Shaping a nanobody against a bacterial DUF2750 domain-containing protein

Target sequence: MSQSSAQLIQFFTEITKYGVVWTIKDDSGFPAPLGTDGRRTMPFWSSQTRAENIIRNVPAYHKFQSSSIDLNKFQTSWLSGLRQDKLLVGTNWTGRTATGFDLEPEQVLKNIEYYASLLAQIH

Starting nanobody (VHH) sequence: EVQLVESGGGLVQPGRSLTLSCAASGSTNSNSLMGWYRQAPGKQRELVAAILGPLELYADSVKGRFTISRDNAKNSIYLQMNSLRPEDTALYYCARINVLDPNNVYWGQGTQVTVSS

A model of the two together, with the target as the first chain:
Amino acid sequence: MSQSSAQLIQFFTEITKYGVVWTIKDDSGFPAPLGTDGRRTMPFWSSQTRAENIIRNVPAYHKFQSSSIDLNKFQTSWLSGLRQDKLLVGTNWTGRTATGFDLEPEQVLKNIEYYASLLAQIH
Amino acid sequence: EVQLVESGGGLVQPGRSLTLSCAASGSTNSNSLMGWYRQAPGKQRELVAAILGPLELYADSVKGRFTISRDNAKNSIYLQMNSLRPEDTALYYCARINVLDPNNVYWGQGTQVTVSS
Repeated sequence: MSQSSAQLIQFFTEITKYGVVWTIKDDSGFPAPLGTDGRRTMPFWSSQTRAENIIRNVPAYHKFQSSSIDLNKFQTSWLSGLRQDKLLVGTNWTGRTATGFDLEPEQVLKNIEYYASLLAQIH
Repeated sequence: EVQLVESGGGLVQPGRSLTLSCAASGSTNSNSLMGWYRQAPGKQRELVAAILGPLELYADSVKGRFTISRDNAKNSIYLQMNSLRPEDTALYYCARINVLDPNNVYWGQGTQVTVSS
């Protein structure tokens, strides 16, 4: 049901091109819902518009606010923390069910490095 | 222009193995997602497995049974399908997606896989 391949590609190309990752938070912090595999996943988006669409369209997130993270801090601090906490990274979740590809933090880091190298070649 | 040619489909018994191949003509593999999708009659096309840079992705229904691989020298990807089940029966498509224009998807014509006693 989700458009998972395009959303996944756009997650990596957009965050590496613009240098920012978006998440959402409320007074209690950042969401990490439990998935069907027994793992919790913290979602992230490659643009504010994508995050705001989830806030607008998914009732569970209506009271959240979008928040940006510098890509460097995402790579150096957030991903290591998510790994230590055994959380998955949700990438560009979309739709009324808020779904997409969920990746291990190590996979996300490797792909950020890959896309950064790729985009540098087209300067 | 990119053309994708799938091969290796066929009729196999449950529990057996099959290898699909997809050869791409012309363009570079290093800048694209390549993968396998499948469509059973009356169902939507779904991702089976894909390679995106260092990332290998699998549908939950095939994890542990299917393995995707790439041979850049031959401009090809492969899908090793082990422990095949009747529900794996579908038309299998190779796809290539330019990472710089991810809405531009190149599709092969498909190769039929049928798993039946």

The site is mostly helical and joins two stretches of the target: one around S5, L8 and I9, the other running from loop residue F101 through Y114, Y115 and L118 to I122. The binder's CDR2 lies against target F101 through Y115, while CDR1 and CDR3 each reach both stretches. Numbering is sequential along each chain and follows no antibody scheme.

The structures here are computed, so read every effect on binding as a prediction, not a measurement. Each design is compared with its parent sequence, the best one so far.

Design 1. Where L to Q at position 55 and V to L at position 99 are made, predicted affinity slips. In the parent, binder L55 rests on target L103, Q107 and N111, and binder V99 on target I9 and Y115. The variant cannot be placed reliably. Glutamine may weaken a nonpolar contact, or leucine may crowd its neighbors. Neither is kept.

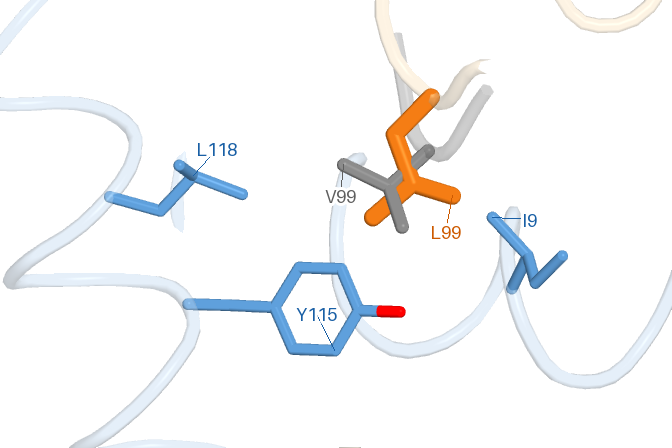
V to L at position 99, overlaid on the parent's pose near target I9, Y115 and L118, with the old side chain gray, the new orange and target residues blue. In every panel, a dashed line is a polar contact in that particular model; some don't hold up in repeat predictions, and the text doesn't count them.

Design 2. My prediction is that V to A at position 99 with V to Q at position 105 greatly strengthens binding. Valine's packing at 99 gives way to a backbone hydrogen bond with target Y115, and binder L100 shifts from target I122 to Y115. Position 105 makes no lasting contact either way. Alanine plausibly lets CDR3 settle closer, although its effect is not isolated. This becomes the parent sequence.

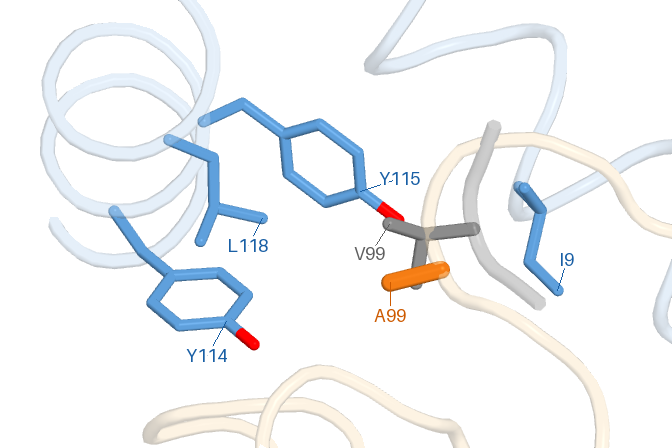
V to A at position 99, beside target I9, Y114, Y115 and L118.

Design 3. Carrying S to M at position 32, L to G at position 57 and L to I at position 100, the binder is severely impaired in predicted binding. Binder L57 normally covers target L8 and F101, L100 meets target Y115 and L118, and S32 grazes target Y114. No dependable pose emerges, but stripping the side chain from 57 is one likely cost. The parent stays.

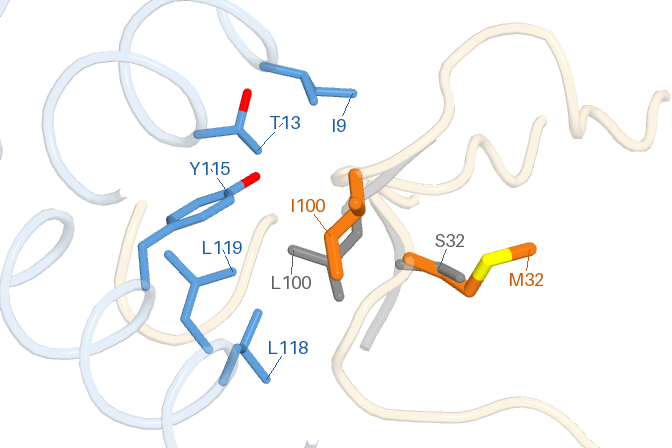
L to I at position 100 and S to M at position 32, overlaid on the parent's pose near target Y115 and L118.

Design 4. With L to H at position 52, N to F at position 98 and A to F at position 99, the modeled interaction loses much of the parent's strength. Binder L52 and A99 both engage target Y115 in the parent, while N98 brushes target I9. The new rings may overfill this region, though their placement is uncertain. All are dropped.

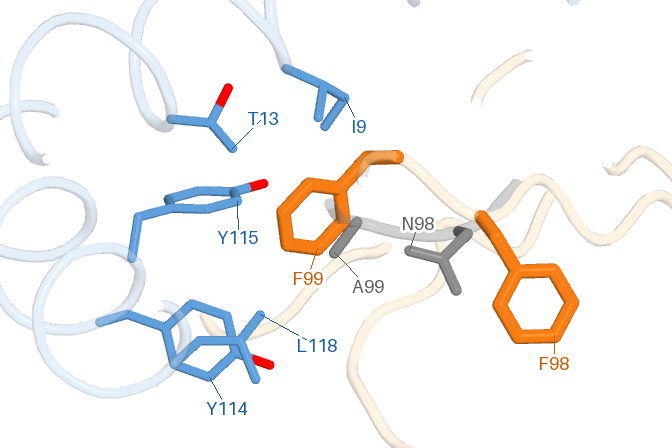
A to F at position 99 and N to F at position 98, near target I9, T13 and Y115.

Design 5. Where N to Y at position 31, G to F at position 53 and Y to H at position 58 are made, predicted affinity falls sharply. In the parent, binder N31 leans on target L118, G53 skims target N111 and Y114, and Y58 has no stable partner. The variant's pose is unresolved; perhaps a ring cannot fit where glycine sits. The parent stands.

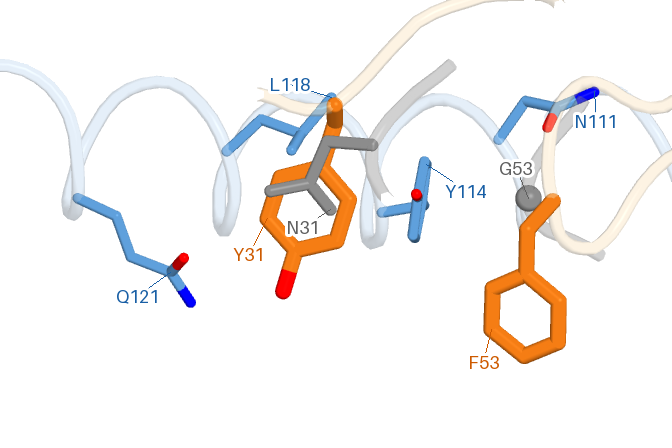
N to Y at position 31 and G to F at position 53, near target N111, Y114 and L118.

Design 6. I expect that L to I at position 52 with Y to F at position 58 weakens binding. Binder residue 52 still touches target Y115, residue 58 remains without a steady contact, and L100 even adds target L119 and I122. These contacts do not explain the loss. Neither replacement is retained.

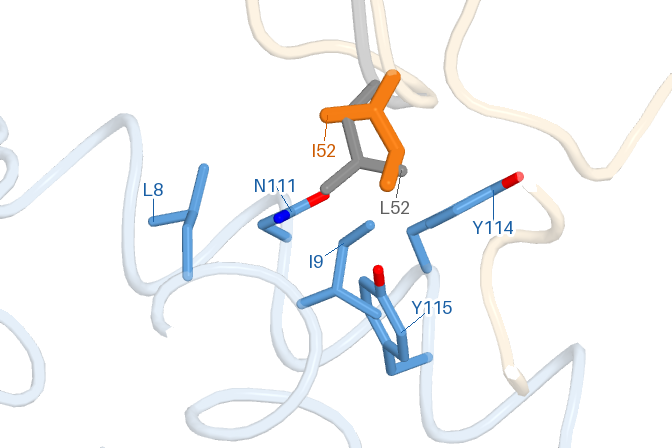
L to I at position 52, among target L8, I9 and Y115.

Design 7. Carrying S to F at position 32 and L to S at position 57, the binder is predicted to bind far more weakly, and has no clear pose. Serine probably cannot cover target L8 and F101 as binder L57 does, while phenylalanine adds bulk where binder S32 only grazes target Y114. Either could be responsible. The parent is unchanged.

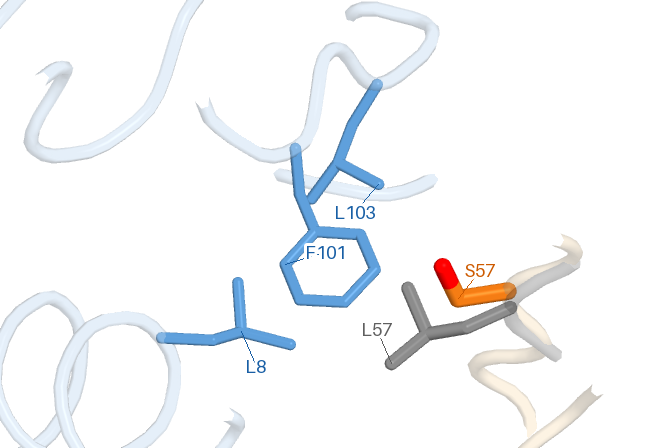
L to S at position 57, overlaid on the parent's pose near target L8, F101 and L103.

Design 8. With A to M at position 59 and P to F at position 102, the computed interaction loses a great deal of strength. Binder A59 has no regular contact, whereas P102 sits against target A6, I9 and Q10. Phenylalanine may be too large for that helix face, but there is no trustworthy pose to confirm it. Both are discarded.

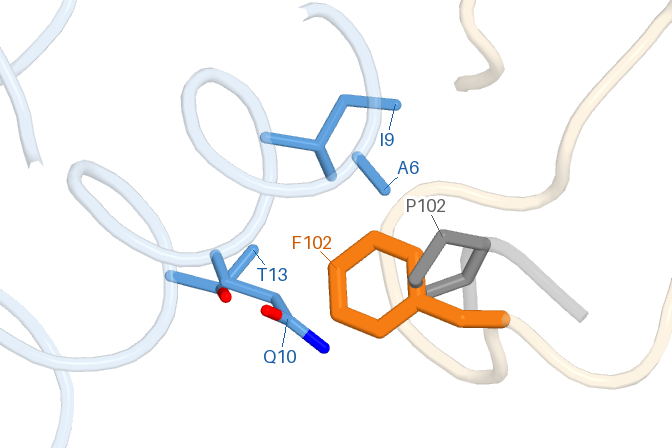
P to F at position 102, beside target A6, I9, Q10 and T13.

Design 9. Where N to Y at position 98 and L to F at position 100 are made, expected affinity drops steeply. The parent's N98 lightly touches target I9, and its L100 lies on target Y115 and L118. The variant finds no convincing placement. Since phenylalanine is also nonpolar, shape may matter here as well as hydrophobicity. The parent remains.

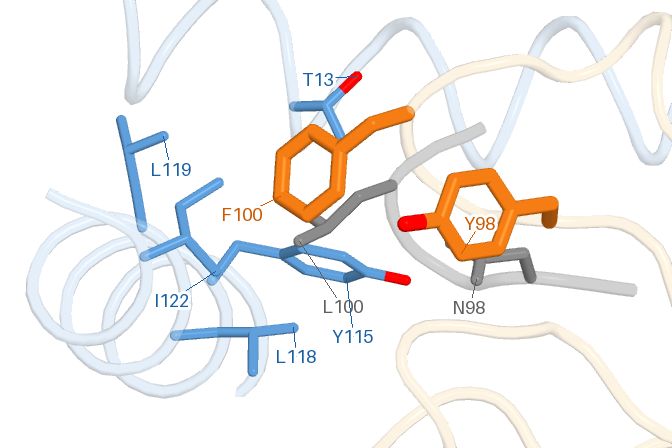
L to F at position 100 and N to Y at position 98, near target T13, Y115 and L118.

Design 10. My prediction is that N to R at position 31 with L to M at position 33 strengthens binding. In CDR1, R31 preserves the contact with target L118, and M33 keeps target I9 while adding S5. Arginine's long aliphatic stem can lie against leucine, and flexible methionine can adapt to a helix surface, so either may help. This is the new parent sequence.

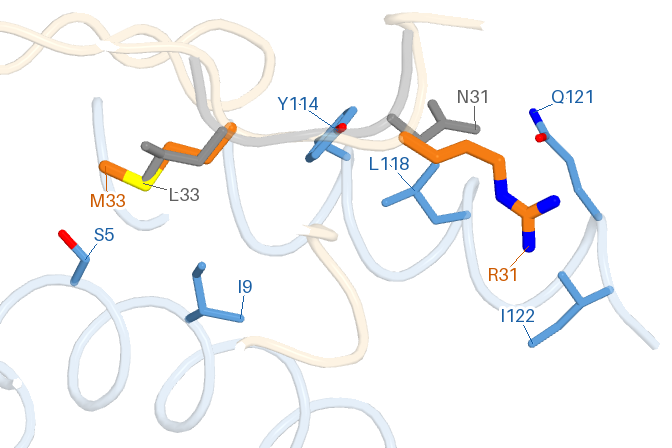
N to R at position 31 and L to M at position 33, near target S5, I9 and L118.

Design 11. Carrying M to V at position 33, G to L at position 53 and P to H at position 54, the binder is heavily impaired in modeled binding. With the pose uncertain, the causes are inferred. Valine may fall short of target S5 and I9, leucine may crowd target Y114, and histidine may spoil proline's fit against target K110, N111 and Y114. None goes forward.

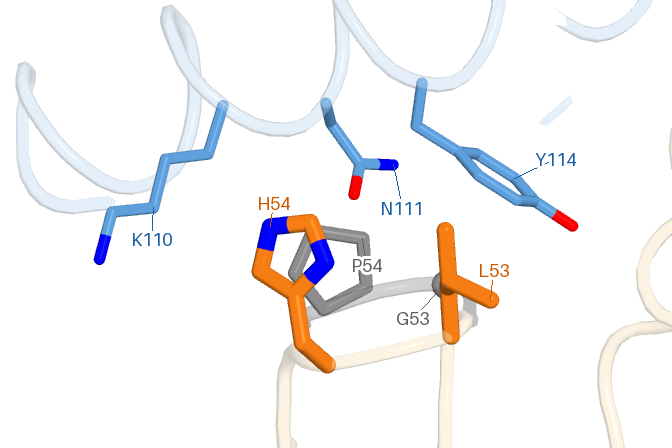
P to H at position 54 and G to L at position 53, overlaid on the parent's pose near target K110, N111 and Y114.

Design 12. With I to H at position 97, L to R at position 100 and Q to R at position 105, the predicted interaction is far weaker than the parent's. Binder H97 keeps target I9 and adds S5, and residue 105 trades target M1 for packing and a hydrogen bond with S2. However, binder residue 100 lets go of target Y115 and L118, A99 loses its bond to target Y115, and L55 leaves target N111. The new contacts apparently cannot repay these losses, and the parent stays.

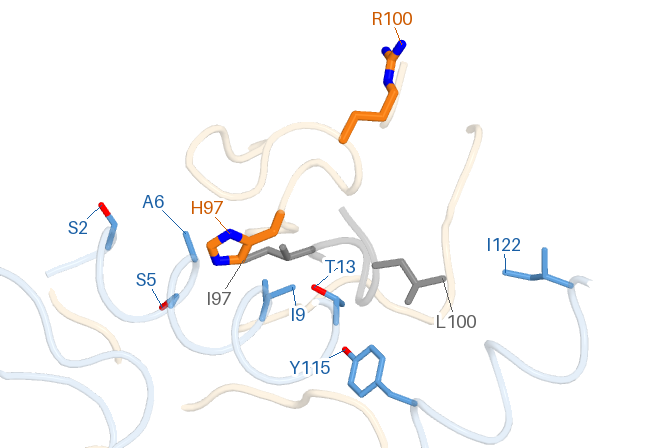
I to H at position 97 and L to R at position 100, near target S5, I9 and Y115.

Design 13. Where T to D at position 28, E to L at position 56 and P to V at position 102 are made, predicted affinity climbs. Binder V102 retains target I9 and Q10 and exchanges A6 for M1. Binder A99, L100 and W107 gain packing against target Y115, L119 and M1, respectively. Position 28 still lacks a steady contact, and 56 still only brushes target Q107. CDR3 may seat better without proline's constraint, though no replacement is tested alone. All three enter the parent sequence.

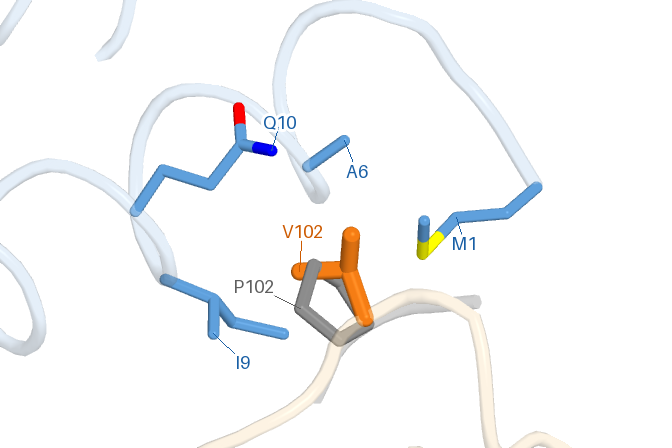
P to V at position 102, beside target M1, A6, I9 and Q10.

Design 14. I expect that G to Y at position 53, L to Y at position 56 and A to Y at position 99 together greatly weaken binding. The parent's A99 nestles against target Y115, with backbone hydrogen bonds to target T13 and Y115. Binder G53 skims target N111 and Y114, and L56 target Q107. Tyrosines may obstruct this close approach, and no reliable pose is found. They are set aside.

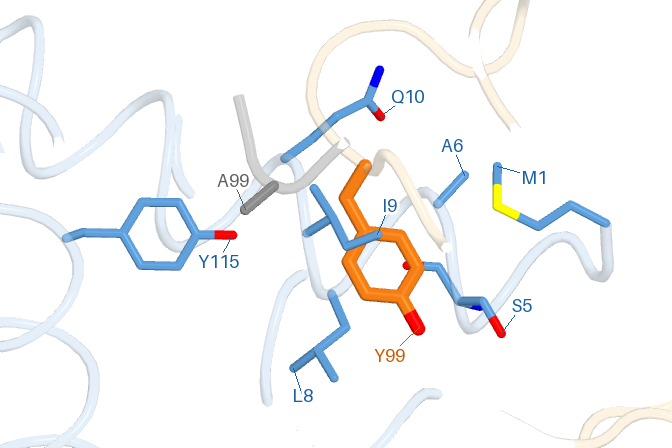
A to Y at position 99, overlaid on the parent's pose near target L8, I9 and Y115.

Design 15. Carrying R to S at position 31 and M to L at position 33, the binder is markedly impaired in predicted binding. It adopts a different pose: residue 31 leaves target L118 and just reaches S5, while residue 33 moves from target I9 to Y114 and L118. Leucine at 33 supports the usual pose in earlier designs, which casts suspicion on serine, although the surrounding sequence now differs. The parent is retained.

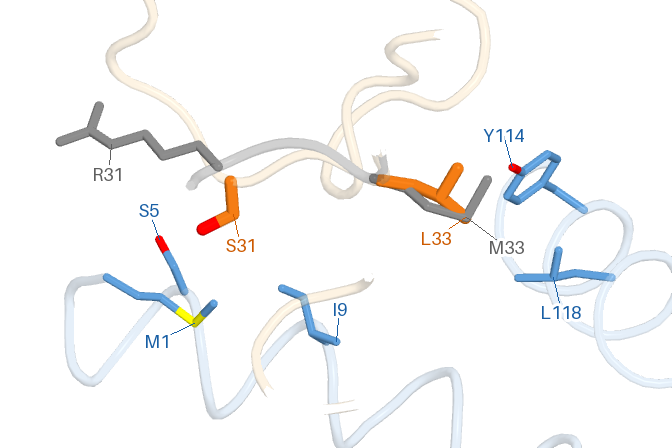
R to S at position 31 and M to L at position 33, with the parent overlaid on the new pose near target S5, I9, Y114 and L118.

Design 16. With P to D at position 54 and L to F at position 55, the modeled interaction loses much of its strength. The parent's P54 fits against target K110, N111 and Y114, and its L55 against target L103, Q107 and N111. Aspartate might in principle pair with target K110, but no secure pose appears, suggesting that this CDR2 segment depends on compact nonpolar packing. Neither replacement is kept.

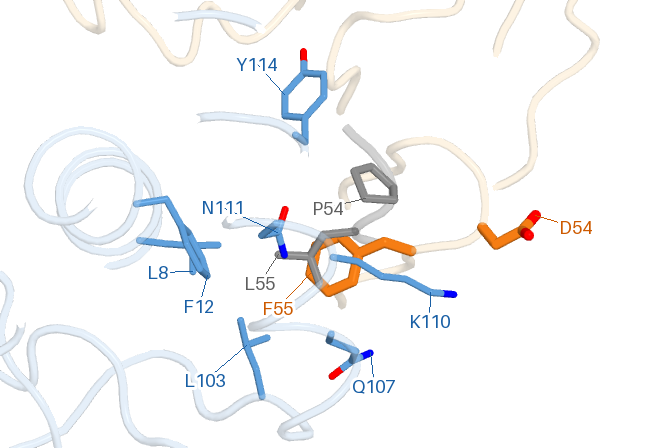
L to F at position 55 and P to D at position 54, near target L103, Q107, K110 and Y114.

The best overall is design 13, which also inherits the replacements of designs 2 and 10. It has a confidently modeled interface and is predicted to bind far better than the starting nanobody.

Final sequence: EVQLVESGGGLVQPGRSLTLSCAASGSDNSRSMMGWYRQAPGKQRELVAAILGPLLLYADSVKGRFTISRDNAKNSIYLQMNSLRPEDTALYYCARINALDVNNQYWGQGTQVTVSS

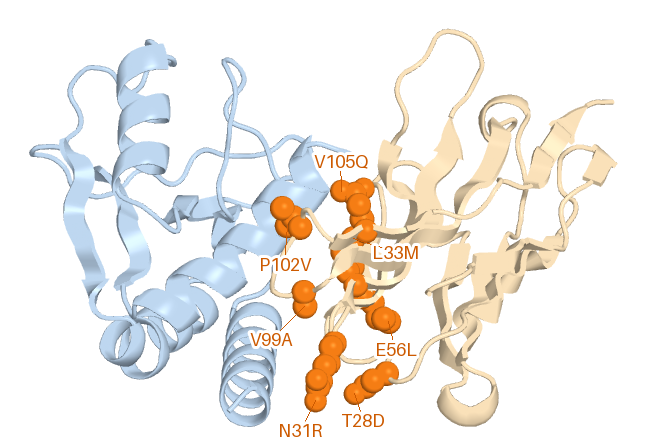
The final complex, with the target pale blue, the binder pale orange and side chains that differ from the start as orange spheres.

The predictions favor a close, largely nonpolar fit around target I9 and Y115. In the binder's CDR3, that means small alanine at 99, its backbone bonded to target T13 and Y115, flanked by aliphatic I97, L100 and V102. In CDR1, they favor the long, flexible pair R31 and M33, against target L118 and I9. In CDR2, they favor keeping L52, G53, P54, L55 and L57, which together line the target from F101 to Y115. Binder S30 and Y37 supply hydrogen bonds to target Y114 and S5, and framework L47 and W107 add packing, though none of these is varied.

The predictions disfavor designs with bulky residues at binder positions 32, 53, 98 or 99, polar or charged residues in place of the contacting leucines or P54, and phenylalanine at 55, 100 or 102. Because every design combines replacements, these preferences are inferred patterns, and are firmest where several designs agree.